# Fitting a minibinder to an ABC transporter ATP-binding protein

The surface covered by the binder in this study combined a hydrophobic patch of leucine and phenylalanine side chains with polar loops and a highly charged helix. It belonged to an ABC transporter ATP-binding protein from Actinomycetota.

Target sequence: MTALLELDRATKSYPGRDAGPLEILHPTSLAIEHGERIAIVGPSGSGKSTLLSLLGTLDMPSTGTLRYDGEDVAAMGERRRSALRATRIGFVFQQFHLIPTVCALENVTTGLQYTTLPRRDRRIRAIEALQRVGLGERLRHRPPQLSGGEQQRVAIARALAKNPDVIFTDEPTGALDTATGHAIIDLLLDAADDGASLVVVTHDPFIAARFPRRLHIQDGVVTELPRNTRHDGTDADETEGRSA

Starting binder, 69 residues: MTFSEITERLREQLGLPPEKIVPVFVIAMDLFLGGEDASELLRAEGLSDEEIRIVKRYFDQYKRDLEKE

In silico complex, binder last:
């Protein structure tokens, strides 16, 4: 069984001005399986963004390895890495990043323009994704006509429409009131049922508590927190402690 | 030019704070590589018009380099 994403003793360092390289992410070994739901919790300055950029294949570790479906990302050509990022990895952010002058349907189809799908098939996928997020009656609405929660549903639909292997979300409820934020987390968890992994990066422990697997990051050190018994409904999904 | 080199330039040359690197990168990737204008969204992330032009140059170079690979 091959993990979807795997860091093996990965670090990330940046050039320092006076004191030499600054190591932002200390040696991290971490595996994300297909279909997992994971929260990564940490404060500003903890290394969360650096970890996200590595897992999202937007950056390479300074030492160690990053593997996607068992393949070392450093060994891929850039064309293959570009295709991977464009078709298999979705991102959702606190700021919705919708083009305000085009409708929800057009916003979702922009996430598909780098695919090989014919134009008709891109539109069909976009409609289906918007229906899945409860916006089937608002396809032609533009972002100023949508609530914050509805705008985030459009952003989620844009990520879903590519049929990704993983969705990374960075503070996805930070611009929303509490009730709307909980509804967005419910939607993300339900939307991952198609086998996509879901990774939520947040500083909010109440959001993190919604996830069966939680990682904590502080000062560049990643640790795994105890599993939530009420949010992990099946012990059968857990690896029996065997190593590959 | 690679994605990792673009990430480095966003951090080092534009001085973007760490929390802005990934969202700015993804906006620019999704829009500039697809031939769309990302200026309004990047401006909303706090980039000046000059910084937006620089980011566009990074992704224009990336696209050209990708065609050689």
């Amino acid at each position: 069984m091959t993990a979807l994403l795997e860091l093996d003793r990965a670090t990330k360092s940046y050039p320092g001005r006076d004191a030499g390289p600054l190591e932002i992410l200390h040696p991290t070994s971490l595996a994300i399986e297909h279909g997992e739901r994971i929260a990564i919790v940490g404060p500003s300055g903890s290394g969360k963004s650096t970890l996200l950029s590595l897992l999202g294949t937007l950056d390479m570790p300074s030492t160690g390895t990053l593997r996607y479906d068992g393949e070392d990302v450093a060994a891929m050509g850039e064309r293959r890495r570009s295709a991977l990022r464009a078709t298999r990895i979705g991102f959702v952010f606190q700021q919705f990043h919708l083009i305000p002058t085009v409708c929800a349907l057009e916003n979702v189809t922009t996430g598909l323009q780098y695919t090989t799908l014919p134009r008709r098939d891109r539109r069909i996928r976009a409609i289906e994704a918007l229906q899945r997020v409860g916006l089937g009656e608002r396809l032609r609405h533009r972002p100023p006509q949508l609530s914050g929660g509805e705008q985030q549903r459009v952003a989620i639909a844009r990520a879903l429409a590519k049929n990704p292997d993983v969705i990374f979300t960075d503070e996805p409820t930070g611009a929303l009131d509490t009730a709307t934020g909980h509804a967005i987390i419910d939607l993300l968890l339900d939307a991952a049922d198609d086998g996509a992994s879901l990774v939520v990066v947040t500083h909010d422990p109440f959001i993190a508590a919604r996830f069966p697997r939680r990682l904590h990051i502080q000062d560049g050190v990643v640790t795994e927190l105890p599993r939530n018994t009420r949010h992990d409904g099946t012990d059968a999904d857990e690896t029996e402690g065997r190593s590959a | 030019m690679t994605f990792s080199e673009i990430t480095e330039r966003l951090r080092e040359q534009l001085g973007l704070p760490p929390e802005k690197i990934v969202p700015v990168f993804v906006i620019a990737m999704d829009l500039f590589l697809g031939g769309e204008d990302a200026s309004e969204l990047l401006r909303a992330e706090g980039l000046s018009d000059e910084e937006i032009r620089i980011v566009k140059r990074y992704f224009d170079q990336y696209k050209r380099d990708l065609e050689k690979e």

Nothing was measured at the bench: all structures and effects on binding were computed predictions.

The starting binder had four helices. Helix 1 lay against target L58 and D59, while helix 2 placed binder V22 and V26 on target F91 and F93. Helix 3 covered the target loop from H97 to P100, and helix 4 met the charged target helix running through E78 and R85. Each round applied one or two mutations to the running best.

## Round 1: F to D at position 3, E to L at position 45

Mutating F to D at position 3 (helix 1) and E to L at position 45 (helix 3) reduced predicted binding, so the starting design stayed. Binder F3 had rested against target R85. The aspartate formed salt bridges with target R81 and R85, but also brought its negative charge close to target E78. The leucine still touched target H97 but could not keep the glutamate's hydrogen bond. Repulsion, the missing ring or the lost bond may have outweighed the salt bridges.

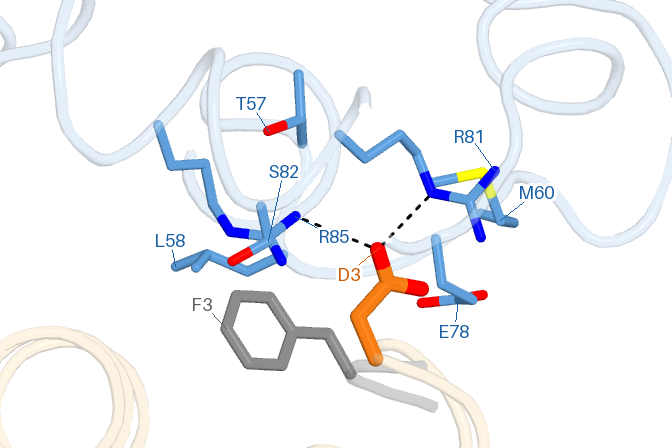
F to D at position 3 near target E78, R81 and R85, with the old side chain gray, the new one orange and target residues blue. The close-ups each come from a single predicted structure, whose polar contacts are dashed; the discussion ignores those that don't recur across predictions.

## Round 2: T to H at position 7

T to H at position 7, in helix 1, was predicted to be advantageous and entered the running best. The threonine had hydrogen-bonded to the backbone of target L58 and touched D59. Histidine hydrogen-bonded to target S53 and D59 and lay against all three residues. Its larger ring, able to donate and accept hydrogen bonds, probably filled this partly polar site better.

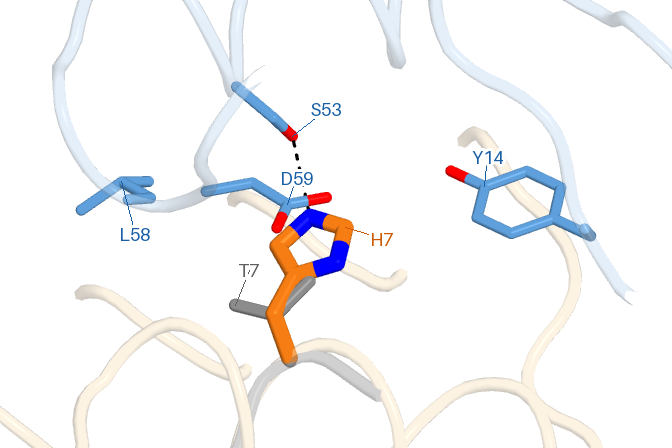
T to H at position 7, with target Y14, S53, L58 and D59.

## Round 3: F to M at position 3, F to Q at position 25

With F to M at position 3 and F to Q at position 25 (helix 2), predicted binding improved, and both were carried forward. Methionine kept the contact with target R85 and the backbone hydrogen bond to E78, and also reached L58. Glutamine stayed against target L58 and added a hydrogen bond to its backbone, which a phenyl ring cannot offer.

Nearby, binder S4 gained a hydrogen bond to the backbone of target M60, while binder H7 let go of target S53 and L58. Flexible side chains may have fitted better around target L58, though neither mutation could be credited alone.

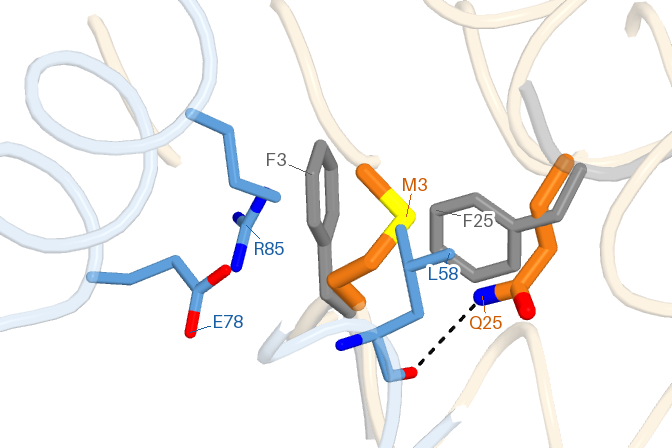
F to M at position 3 and F to Q at position 25, with target L58, E78 and R85.

## Round 4: D to T at position 30, E to H at position 69

D to T at position 30 (helix 2) and E to H at position 69 (the C-terminus) left predicted binding unchanged, and neither was kept. Threonine settled against target T110, which aspartate had only grazed. Histidine retained a hydrogen bond to target R79 but gave up the glutamate's contacts with target G77 and E78. Gain and loss may have cancelled, or both may have been minor.

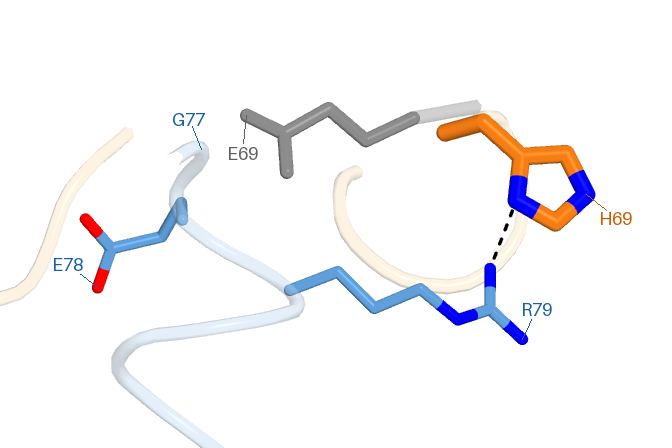
E to H at position 69, beside target G77, E78 and R79.

## Round 5: R to Y at position 11

R to Y at position 11, in helix 1, was predicted to be tolerated, without displacing the running best. Tyrosine lay against target Y14 as arginine had, and removed a positive charge near target K12. Binder H7 also gained a hydrogen bond to target Y14. The contacts did not explain why these apparent gains brought no benefit.

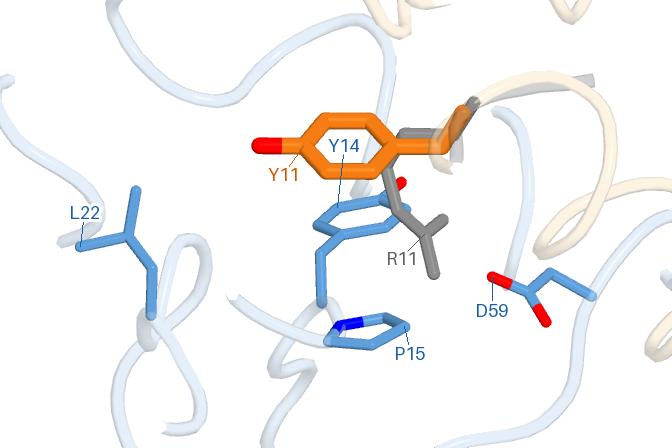
R to Y at position 11, with target Y14, P15 and D59.

## Round 6: R to F at position 11

R to F at position 11 was expected neither to help nor to hurt, and was set aside. Phenylalanine preserved the contact with target Y14, and binder E8 formed a salt bridge with target K12. The two aromatic residues fared alike, suggesting that the tyrosine hydroxyl mattered little.

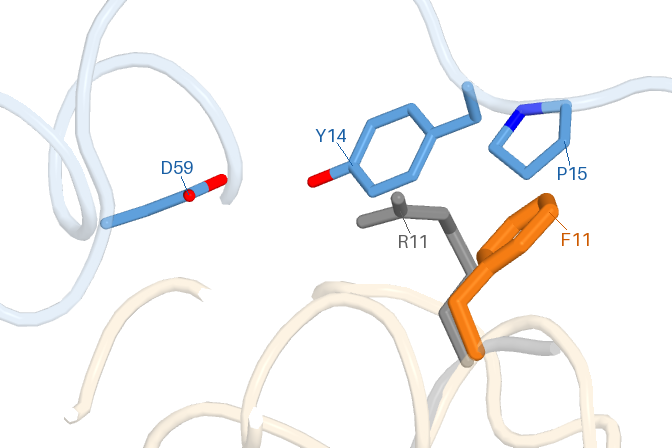
R to F at position 11, near target Y14, P15 and D59.

## Round 7: I to Q at position 27, E to Q at position 36

Predicted binding was unchanged by I to Q at position 27 (helix 2) with E to Q at position 36 (the following loop), so the running best stood. Binder Q27 touched target H97, as isoleucine had. Binder Q36 stayed against target Q113 but lost the hydrogen bond to it, which therefore seemed dispensable.

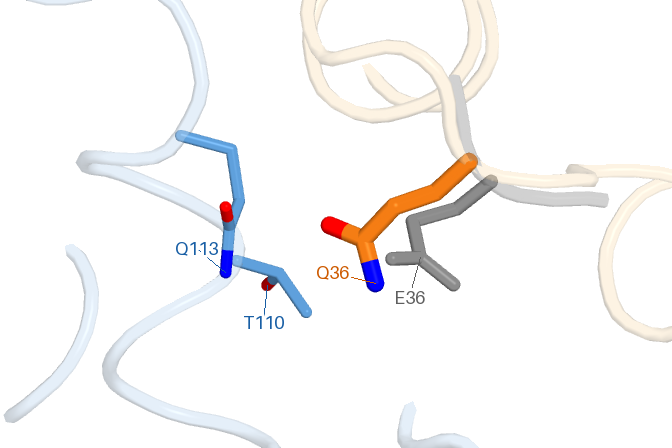
E to Q at position 36, with target T110 and Q113.

## Round 8: E to N at position 45

E to N at position 45 was predicted to be tolerated but was not adopted. The shorter asparagine lost the hydrogen bond to target H97 and only brushed it and Q95. That bond apparently contributed little, casting suspicion on the aspartate in round 1, although leucine at position 45 was never tested alone.

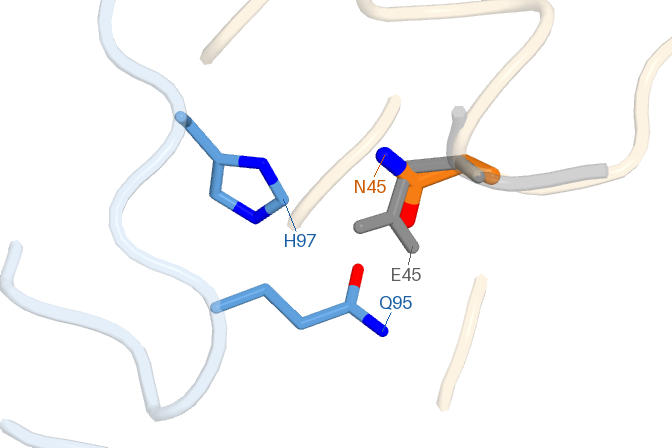
E to N at position 45, beside target Q95 and H97.

## Round 9: Y to Q at position 62

Y to Q at position 62, in helix 4, was predicted to be severely damaging and was rejected. In the running best, the tyrosine leaned on target E78 and hydrogen-bonded to both E78 and R85. Glutamine engaged target S82 instead. A rigid ring tipped with a hydroxyl probably suited this charged helix by supplying packing while linking oppositely charged residues, a role that one polar contact elsewhere did not replace.

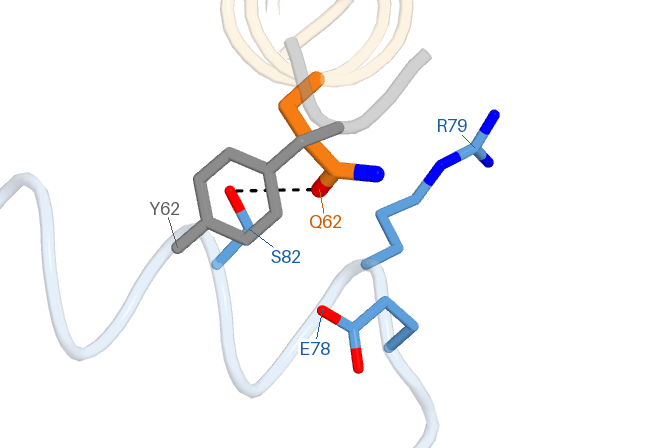
Y to Q at position 62, with the old binder laid onto the new pose beside target E78, R79 and S82.

## Round 10: R to K at position 11

After R to K at position 11, predicted binding was unchanged, and arginine was retained. Lysine touched target Y14 without the close approach to target K12. Basic and aromatic side chains thus seemed to serve that contact about equally well.

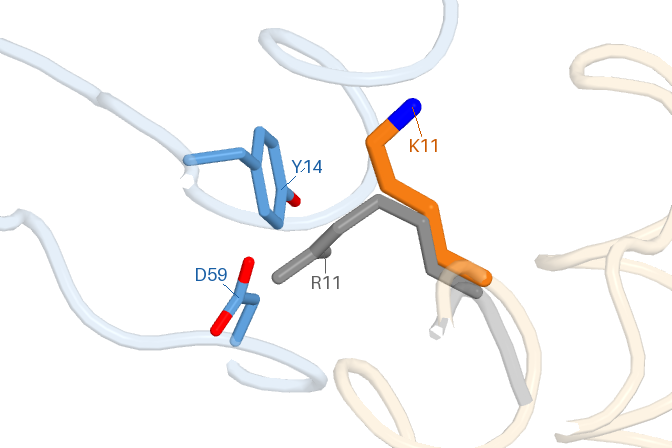
R to K at position 11, with target Y14 and D59.

## Round 11: E to R at position 8, R to Y at position 11

Pairing E to R at position 8 with R to Y at position 11, both in helix 1, was expected to make no real difference, and neither was kept. Position 8 had no lasting contact with the target in either form. The tyrosine reached target R17 as well as Y14, but this extra surface appeared to add little.

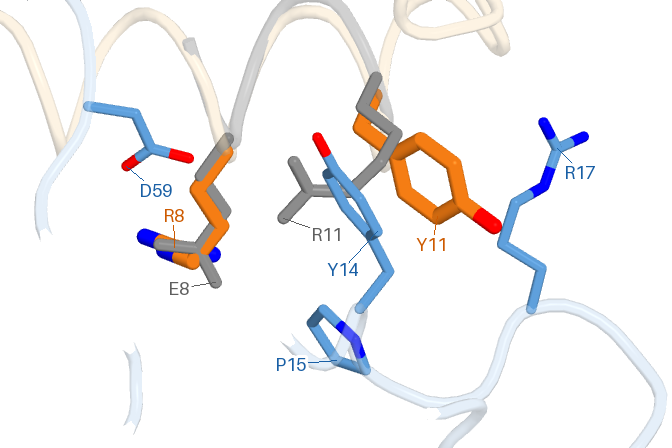
E to R at position 8 and R to Y at position 11, with target Y14, P15 and R17.

## Round 12: E to I at position 36

The loop mutation E to I at position 36 was predicted to be tolerated, leaving the running best in place. Isoleucine gave up the hydrogen bond to target Q113 while touching both Q113 and T110. As in round 7, the site did not seem to need an acid.

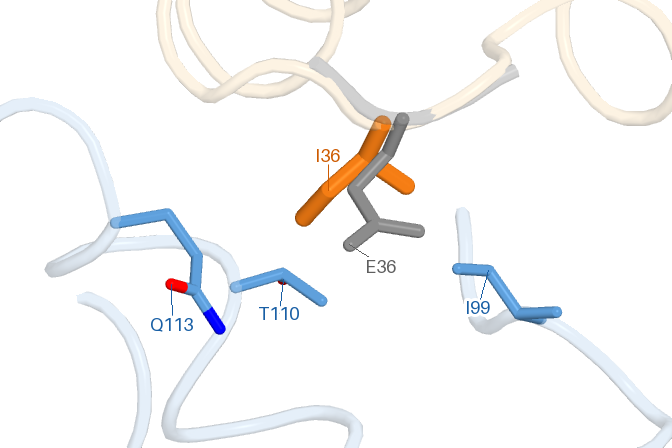
E to I at position 36, near target I99, T110 and Q113.

## Round 13: L to G at position 66

L to G at position 66, in helix 4, left predicted binding about the same and was not carried forward. Leucine had lain across target E78, R79 and S82, whereas glycine scarcely reached R79. The contacts alone did not explain why this loss cost so little, but the target helix seemed to depend far more on binder Y62.

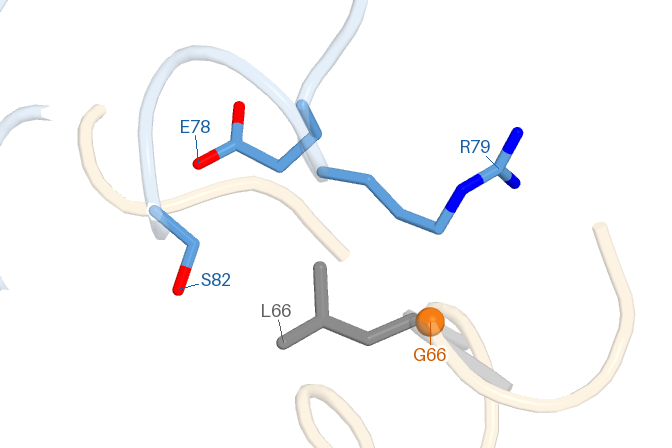
L to G at position 66, with target E78, R79 and S82.

## Round 14: P to I at position 23, E to T at position 45

Together, P to I at position 23 (helix 2) and E to T at position 45 were expected neither to help nor to hurt, and both were dropped. Isoleucine kept proline's contact with target F93 and extended to H97, from which the threonine had largely withdrawn. One may have compensated for the other, though round 8 suggested there was little to make up.

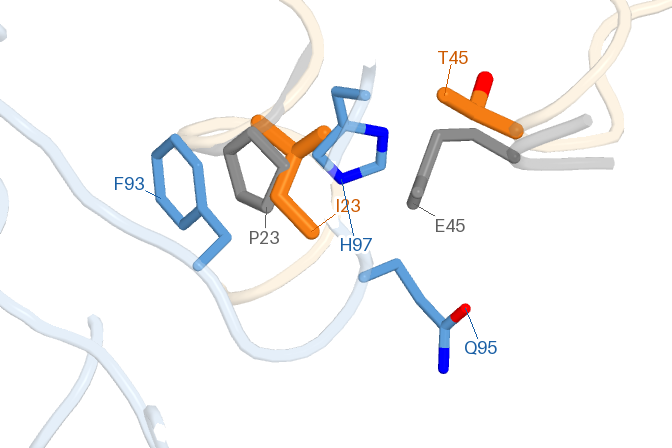
P to I at position 23 and E to T at position 45, with target F93, Q95 and H97.

## Round 15: E to L at position 40

Predicted binding held steady with E to L at position 40, in helix 3, so glutamate stayed. It had rested on target P100, which leucine only skimmed. Greater hydrophobicity did not bring closer packing, and the original contact was probably minor.

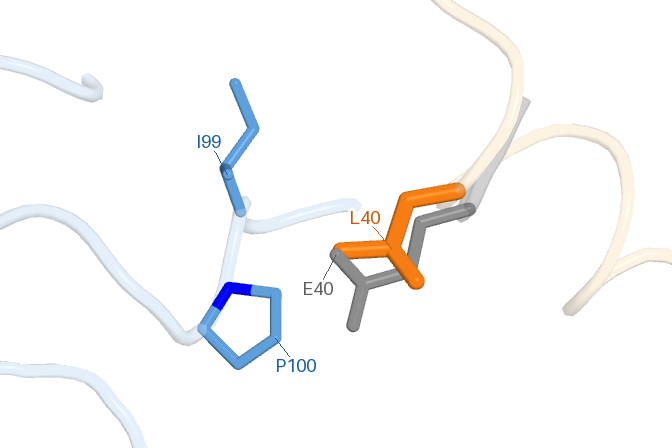
E to L at position 40, beside target I99 and P100.

## Round 16: S to A at position 4, E to F at position 36

S to A at position 4 (helix 1) with E to F at position 36 was predicted to be tolerated but was not adopted. Alanine remained against target D59 and M60 without serine's hydrogen bonds. Phenylalanine covered target T110 and Q113, losing the bond to Q113, while binder D30 gained one to target Y114. These exchanges may have balanced, or each may have been small.

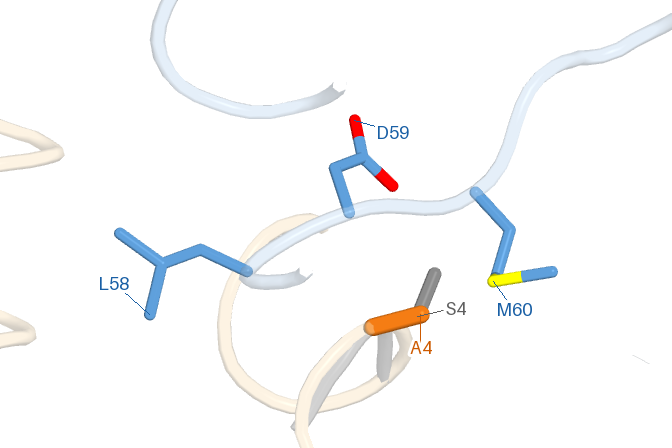
S to A at position 4, with target L58, D59 and M60.

## The resulting design

The overall best design came from round 3 and carried F to M at position 3, T to H at position 7 and F to Q at position 25. Its predicted binding was greatly improved over the start, and its interface was modelled with confidence.

Final sequence: MTMSEIHERLREQLGLPPEKIVPVQVIAMDLFLGGEDASELLRAEGLSDEEIRIVKRYFDQYKRDLEKE

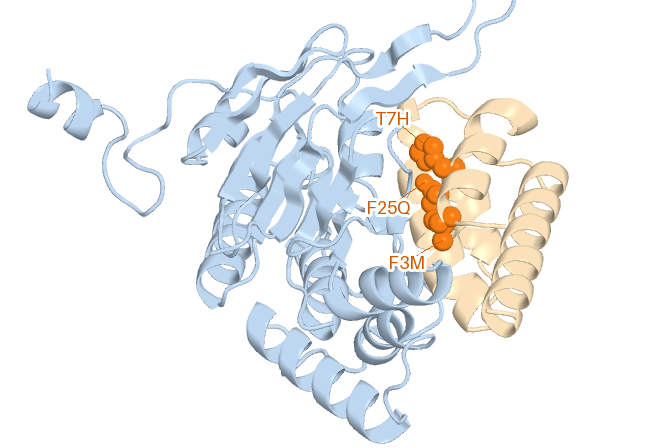
The final complex, with the target pale blue, the binder pale orange and the side chains that differ from the start as orange spheres.

## What this target wants from a binder

The predictions favored side chains that both pack and hydrogen-bond around target L58 and D59. Histidine at binder position 7 helped on its own, although its bond to target D59 vanished in several tolerated variants and probably was not the whole reason. Glutamine at position 25 helped in combination with a nonpolar methionine at position 3. Against target E78 and R85, tyrosine at binder position 62 was strongly preferred to glutamine. Binder V22 and V26 covered the hydrophobic patch of target L58, F91 and F93, but were never mutated, so the case for nonpolar residues there rested on contacts alone.

Binder positions 11, 36, 40 and 66 accepted quite different side chains without predicted gain, and position 45 accepted shorter polar ones. The predictions argued against giving up binder Y62, and against combining aspartate at position 3 with leucine at position 45. An acid at position 3 deserved caution despite its salt bridges, because the target arginines that attracted it sat beside target E78.